Student: The target is the glycerol-3-phosphate responsive antiterminator from Eubacteriales, possibly one domain of it: MIRFKHPTVIAAVRTDADFASALTSESRLIFDLMPSIRKVKERTDRAHQAGKRLFLHMDLVEGIGKDAAGLEYVREQGADGIISTRAGMIRPAKETGLLTVQRFFMVDSQSVRTAEETLKTTRADMIEVMPGLLPKVIEKLAVSGRTPVIAGGLIETVEEIRAAFAAGASAVSTAKVELWKNFARLTENVTADD

The starting binder is a nanobody: QLQLVETGGGLVKPGGSLRLSCVVSGFTYRVYALAWVRQAPGKELEWVSSISLNRGSTYYEDSVKGRFTISTDNAKNTLYLQMSSLKPEDTAVYYCARDYDNGYFWSYWGQGTQVTVSS

The predicted pose of the binder on its target:
């Protein structure tokens, strides 16, 4: 079972400029949303040199096979884990020794049941819910499973981060550079008019 | 496949001592850090201590610093936690874990070992 010491903010990056900002930020984990065969080794090495862990979003990866061989390649380059919406990527990634984040889009009332059932077969190390601020969904997934919940997508303010943590999210993934901070103090359940 | 097996728990009076052991098999040479974490009744898992396997650097949660000592015996593939000056609030199930980030990010999957500190 994966655990974080404190609820944490993950730096979700697309560009080289945002990646460089993530390396100097307070975030300890980086989600590379635009990985490329040309950059994986360099970005992994730089992340590790900065004391950070790097996860690669494999669904749209450039130049790397979306299969067991591609997963072995990114493992060999030093990547710490992967993100995918596809169960077919999660299971082989676990067998390769990569940490796994399975992403789910919450599009209707059945999406939570589908996520819970899919997790029984994939046994992903972490789950990311999209959009990120769905407190009742977060609560259900956090209580019913031992899998840490990441709130991703459309989280753009400190208040939204705090709401996600209060609902039981272990982490928030955001592309907003100004939010890549240590928000551990926000989990103490201070009284708020939210 | 990494396996971690905890032993050495028991019942002890306040002020007493225990040594926990964790036998490590599988990815020992490719695991760069190990940790002890604990769960008290009705509480969340709490990181206790970590050791870097390549440097031997040790790290402790503030509440146990000076009372607990983490160590390894590479010849026996064993992680230890020497606990002294035990307090009732140290009562928990103790797990050994793979540490990914100096006690901030870790994984566990063993049965754990129960430590009970009681008069």
């Amino acid at each position: 079972m994966i655990r974080f010491k404190h609820p944490t903010v993950i730096a979700a990056v697309r560009t080289d400029a945002d990646f460089a900002s993530a390396l100097t930020s307070e975030s300890r984990l980086i989600f590379d949303l635009m990985p490329s065969i040309r950059k994986v080794k360099e970005r992994t090495d730089r992340a590790h040199q900065a004391g950070k862990r790097l996860f690669l979003h494999m669904d749209l990866v450039e130049g790397i096979g979306k299969d067991a061989a591609g997963l072995e390649y990114v493992r060999e380059q030093g990547a710490d884990g992967i993100i995918s919406t596809r169960a077919g990527m999660i299971r082989p990634a676990k067998e390769t020794g990569l940490l796994t984040v399975q992403r789910f889009f919450m599009v209707d009332s059945q999406s939570v049941r589908t996520a819970e059932e899919t997790l029984k077969t994939t046994r992903a190390d972490m789950i990311e819910v999209m959009p990120g601020l769905l407190p009742k969904v977060i609560e259900k997934l956090a209580v019913s499973g031992r899998t840490p919940v990441i709130a991703g997508g459309l989280i753009e303010t400190v208040e939204e981060i705090r709401a996600a943590f209060a609902a039981g999210a272990s982490a928030v993934s955001t592309a907003k550079v100004e939010l890549w901070k240590n928000f551990a103090r926000l989990t103490e359940n201070v009284t708020a008019d939210d | 496949q990494l396996q971690l097996v905890e032993t050495g728990g028991g019942l002890v009076k306040p002020g007493g001592s225990l040594r926990l052991s964790c036998v490590v098999s599988g990815f020992t040479y490719r695991v760069y850090a190990l940790a002890w974490v604990r769960q008290a009744p009705g509480k969340e898992l709490e990181w206790v201590s970590s050791i870097s396997l390549n440097r031997g650097s040790t790290y402790y949660e503030d509440s146990v610093k000076g009372r607990f000592t983490i160590s390894t015996d590479n010849a026996k593939n064993t992680l230890y936690l020497q606990m002294s000056s035990l307090k009732p609030e140290d009562t928990a199930v103790y797990y050994c874990a793979r540490d990914y980030d100096n006690g901030y990010f870790w994984s566990y999957w063993g049965q754990g070992t129960q430590v009970t500190v009681s008069s």

Numbering each chain sequentially, rather than by an antibody scheme, how does it sit?

Tutor: All structures and outcomes here are computed predictions, unconfirmed by experiment. The binder's CDR3 runs along the target's N-terminal strand, with Y104, W106 and Y108 making backbone hydrogen bonds to target K5, R3 and M1. Binder F105 rests against target I2, F4, L29 and L99, and S107 against I2. Binder Y100 touches target I2 and L99 and has a backbone hydrogen bond to R53, while binder D101 forms a salt bridge with target R28.

Student: Taking that as the baseline, what does the binder mutation G103Q do?

Tutor: It is inferior by the score. This CDR3 glycine only grazes target K5, yet the mutant has no reliable placement. The loop may need glycine's flexibility.

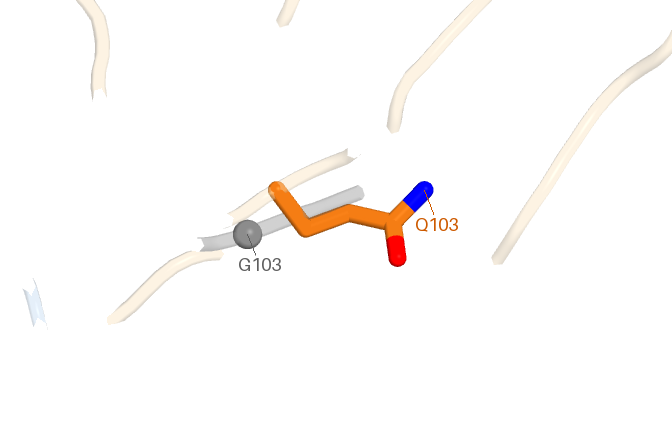
G103Q, with no target residue near enough to draw; close-ups show old side chains gray, new ones orange and target residues blue. Dashes in these pictures mark polar contacts in a single prediction; only those that persist from model to model count as bonds in the text.

Student: What about Y100V?

Tutor: The score is about level, so the baseline stays. Valine keeps the backbone bond to target R53 and the L99 contact, trading I2 for packing against R53. Binder W109 also reaches target M1 and R3, perhaps compensating for the lost ring.

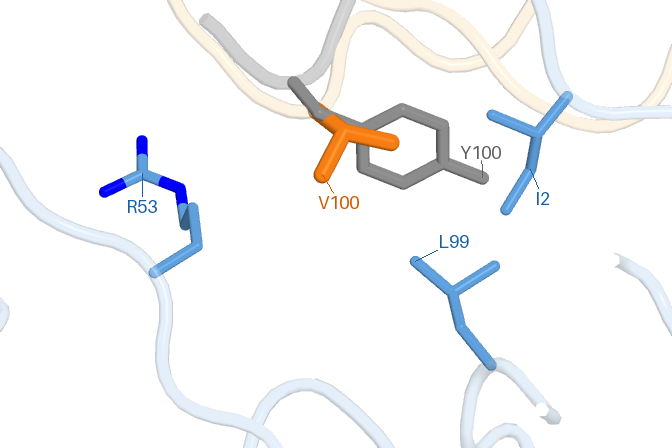
Y100V beside target I2, R53 and L99.

Student: And G103S+S107D?

Tutor: That pair is inferior by the score, and its pose is uncertain. It replaces the glycine again and puts a charge where serine meets the target's hydrophobic I2. Either could be responsible.

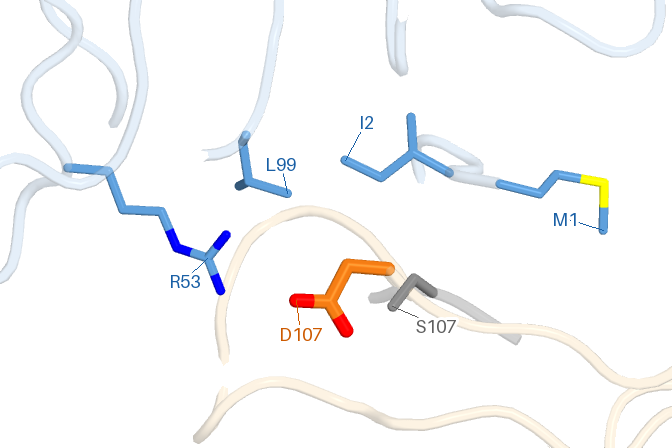
S107D with target M1, I2, R53 and L99.

Student: How does Y108R fare?

Tutor: It roughly ties and is not kept. Tyrosine's backbone pairing and packing with target M1 give way to a salt bridge with D125 and a hydrogen bond to the L98 backbone, near the target's positive K94. Binder W106 and S107 add contacts, so gains and losses may cancel.

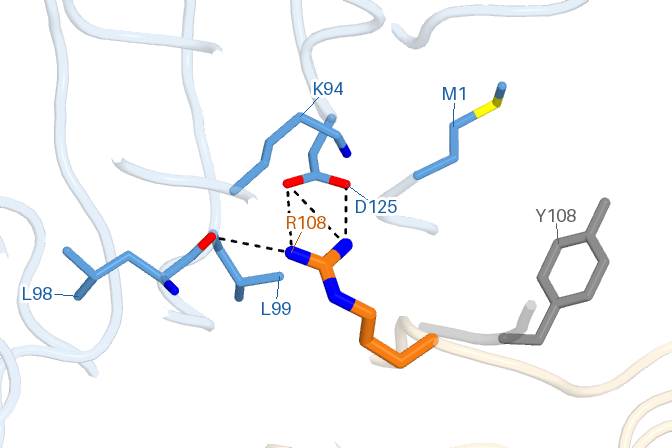
Y108R, the old binder overlaid on the new pose, with target M1, K94, L98 and D125.

Student: What happens with N102R?

Tutor: This mutant is superior by the score and becomes the baseline. Neither residue at this CDR3 position holds a steady target contact. Binder Y29 gains packing against target G97, but the contacts offer no direct explanation.

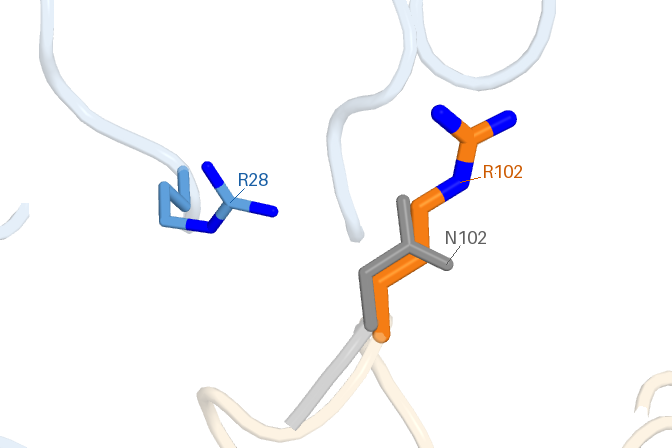
N102R near target R28.

Student: And Y29W+R98L?

Tutor: By the score it is far inferior, with no dependable pose. In the baseline, Y29 of CDR1 lies against target R75 and G97, and R98 of CDR3 just brushes G97. Either the larger ring or the loss of arginine might unsettle the loops.

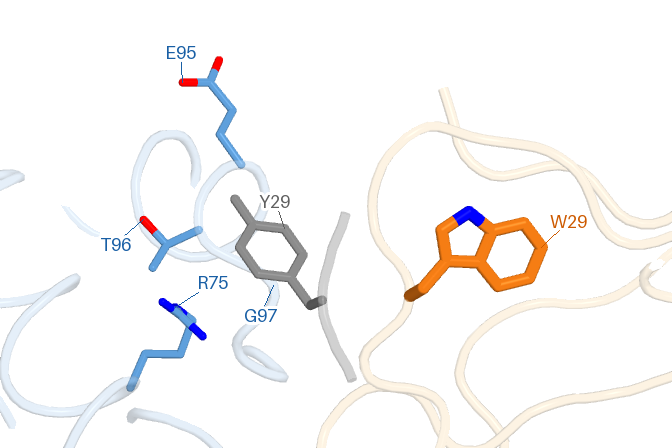
Y29W overlaid on the earlier pose, with target R75, E95, T96 and G97.

Student: What does A33Y do?

Tutor: It is far superior by the score and is carried forward. The CDR1 alanine has no lasting contact, whereas tyrosine just reaches target R53. Binder R102 now bonds to the backbone of target G51, though close to the like-charged R28. So light a touch hardly explains the gain; tyrosine may help support CDR3.

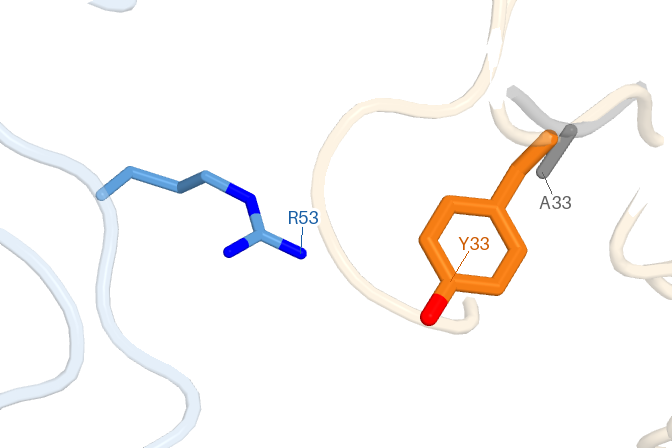
A33Y beside target R53.

Student: How about F105D+W106M?

Tutor: The mutant is far inferior by the score and cannot be placed reliably. Baseline F105 nestles among target I2, F4, L29, F55, L99 and M126, a hydrophobic patch where burying aspartate should be costly. However, the binder's W106 ring, which lies on target R3, goes too, so the effects are inseparable.

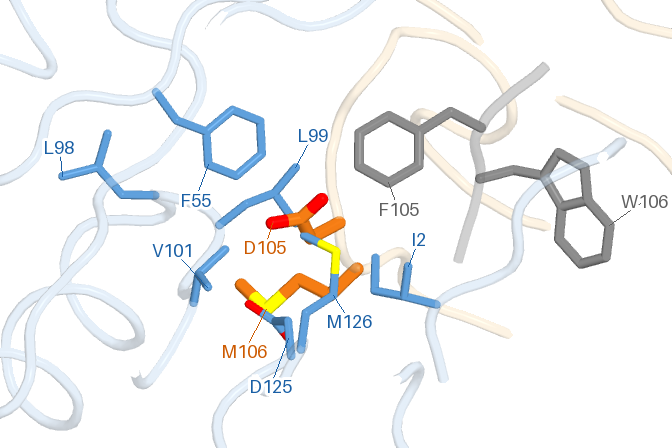
F105D+W106M overlaid on the earlier pose, with target residues including I2, F55, L99 and M126.

Student: And R30N?

Tutor: The score hardly moves, and the baseline stands. In CDR1, arginine has no steady partner, while asparagine skims target R75, G78 and A79. Binder Y29 loses target G97, possibly offsetting that.

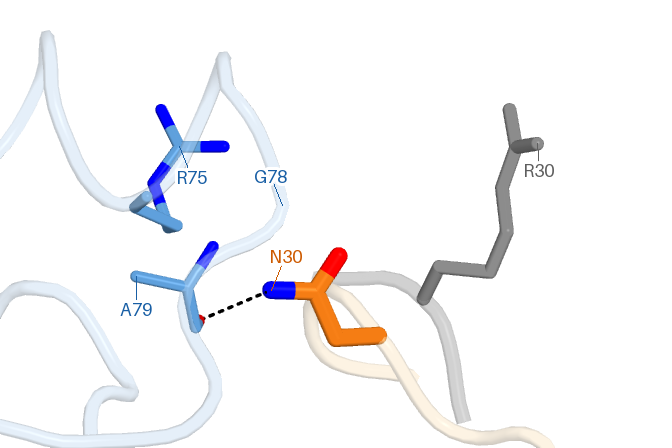
R30N with target R75, G78 and A79.

Student: What about R98S?

Tutor: It is far inferior by the score, leaving no trustworthy pose. Arginine's faint contact with target G97 doesn't explain that, so it may instead maintain CDR3's shape. Its loss could also account for Y29W+R98L.

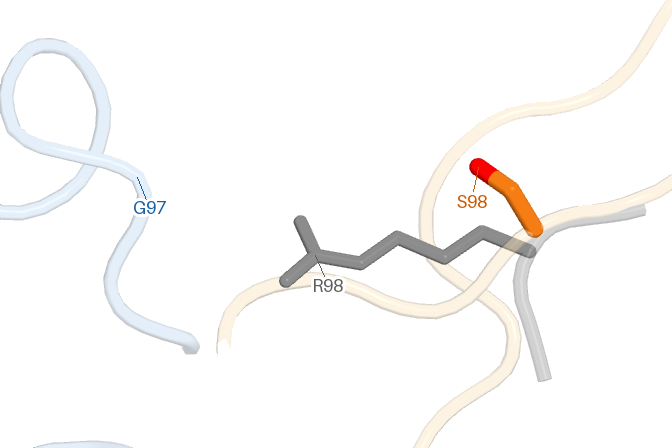
R98S overlaid on the earlier pose, near target G97.

Student: How does Y29F fare?

Tutor: It scores about the same and is not adopted. Both rings lie against target G97, suggesting that the hydroxyl adds little here.

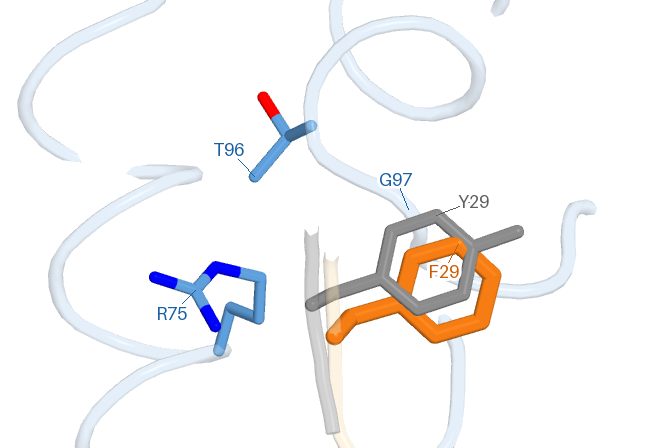
Y29F with target R75, T96 and G97.

Student: And Y33N+F105S?

Tutor: Far inferior by the score, this mutant has no convincing pose. Serine is probably too small and polar for the hydrophobic patch, but the binder also loses the helpful Y33 near target R53, so both may contribute.

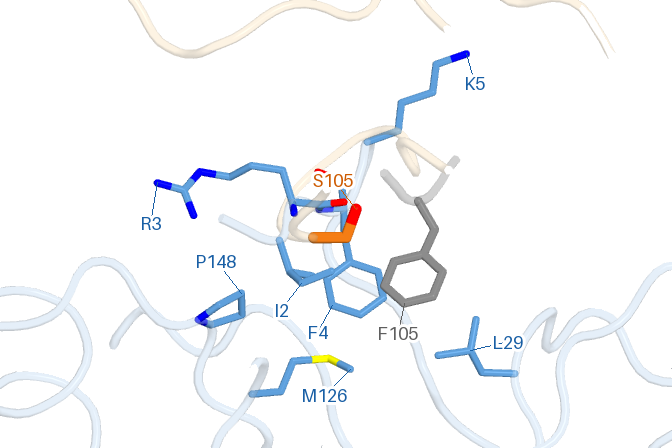
F105S overlaid on the earlier pose, with target residues including I2, F4, L29 and M126.

Student: What does F105Y+S107I do?

Tutor: It too is far inferior by the score, and its placement is uncertain. Tyrosine may bury an unpartnered hydroxyl in the patch, or branched isoleucine may crowd target I2 where serine fits. Neither mutation appears alone.

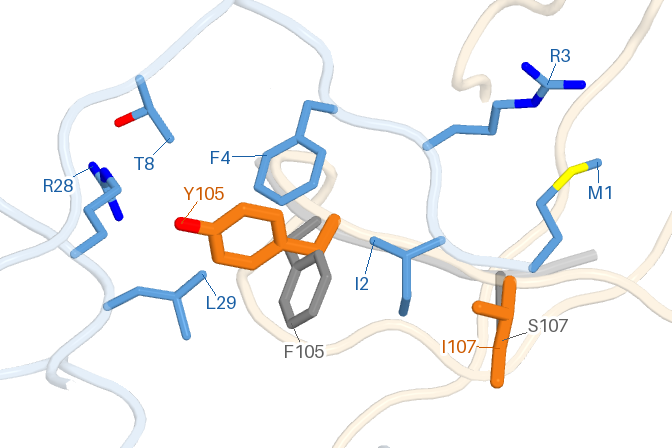
F105Y+S107I with target residues including M1, I2, F4 and L29.

Student: What about R102Q+Y104W?

Tutor: By the score, the pair is far inferior. Glutamine escapes the like charges of target R28 and R53 but loses the bond to G51. Tryptophan keeps the backbone pairing with target K5 and contact with R28, while its packing shifts from K5 to H6; binder L45 also meets target R3. The lost bond or the shifted ring could be the cause.

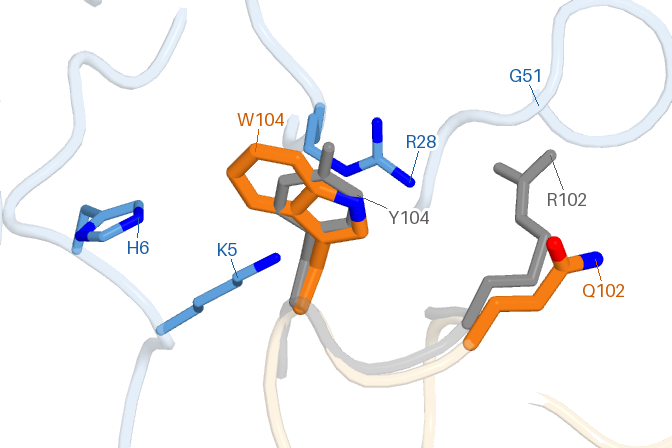
R102Q+Y104W with target K5, H6, R28 and G51.

Student: And R30N+F105W?

Tutor: This is superior by the score and becomes the baseline. Tryptophan keeps target I2, F4, L29, F55 and L99, exchanging M126 for R53. Binder N30 bonds to the backbone of target A79, while binder Y29 and R102 lose target G97 and G51, respectively. Since R30N alone is neutral, the gain probably comes from the broad, mostly nonpolar ring suiting the patch, alone or together with N30.

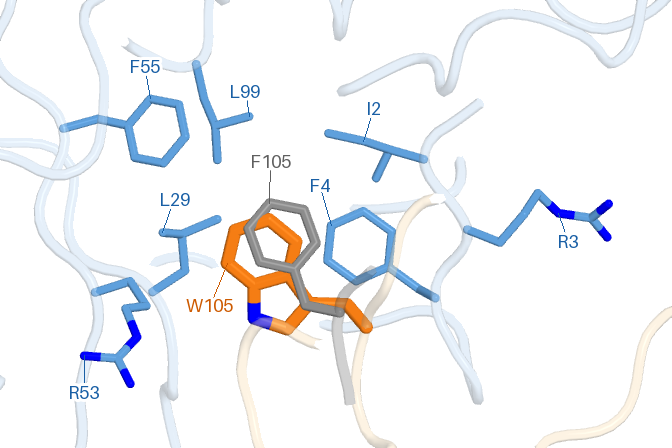
F105W among target I2, F4, L29, R53, F55 and L99.

Student: How does Y29F+Y100L fare?

Tutor: It is far inferior by the score, so the baseline holds. Phenylalanine still meets target R75, and leucine retains target I2, L99 and the bond to R53. Only binder S107's packing against target I2 disappears. The contacts don't explain so large a drop, particularly as Y29F and Y100V are each neutral on earlier baselines.

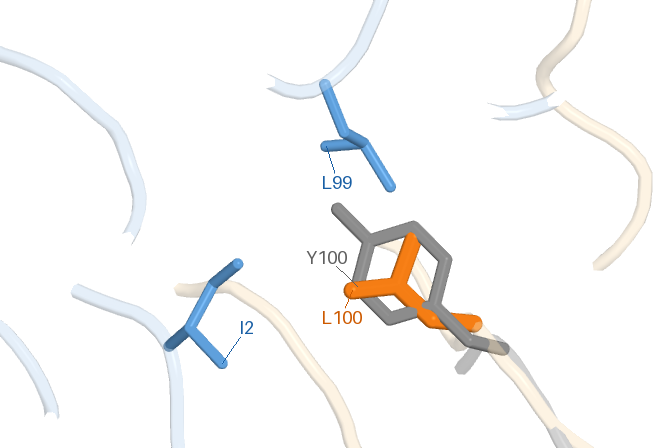
Y100L beside target I2 and L99.

Student: Which design is best overall?

Tutor: The one carrying R30N+A33Y+N102R+F105W, far superior to the start by the score, with a confidently predicted interface: QLQLVETGGGLVKPGGSLRLSCVVSGFTYNVYYLAWVRQAPGKELEWVSSISLNRGSTYYEDSVKGRFTISTDNAKNTLYLQMSSLKPEDTAVYYCARDYDRGYWWSYWGQGTQVTVSS

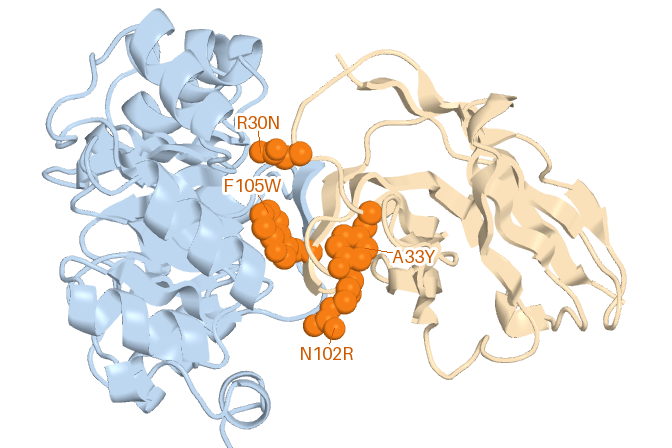
The final complex, target pale blue and binder pale orange, with side chains that differ from the start as orange spheres.

Student: So what does this target want from a binder?

Tutor: The predictions favor a CDR3 whose backbone at 104, 106 and 108 pairs with target K5, R3 and M1, with a large hydrophobic ring at 105 covering the patch around target I2, F4, L29, F55 and L99. Tryptophan, alongside binder N30, does best there. Binder Y100 adds packing, and acidic D101 meets target R28. The predictions also favor the binder's Y33, R98, R102 and G103 despite their sparse contacts, perhaps for loop shape.

They argue against replacing R98 or G103. Less certainly, because the evidence comes from paired mutations, they disfavor small polar, charged or hydroxyl-bearing residues at 105, aspartate or isoleucine at 107, tryptophan at 104 and leucine at 100.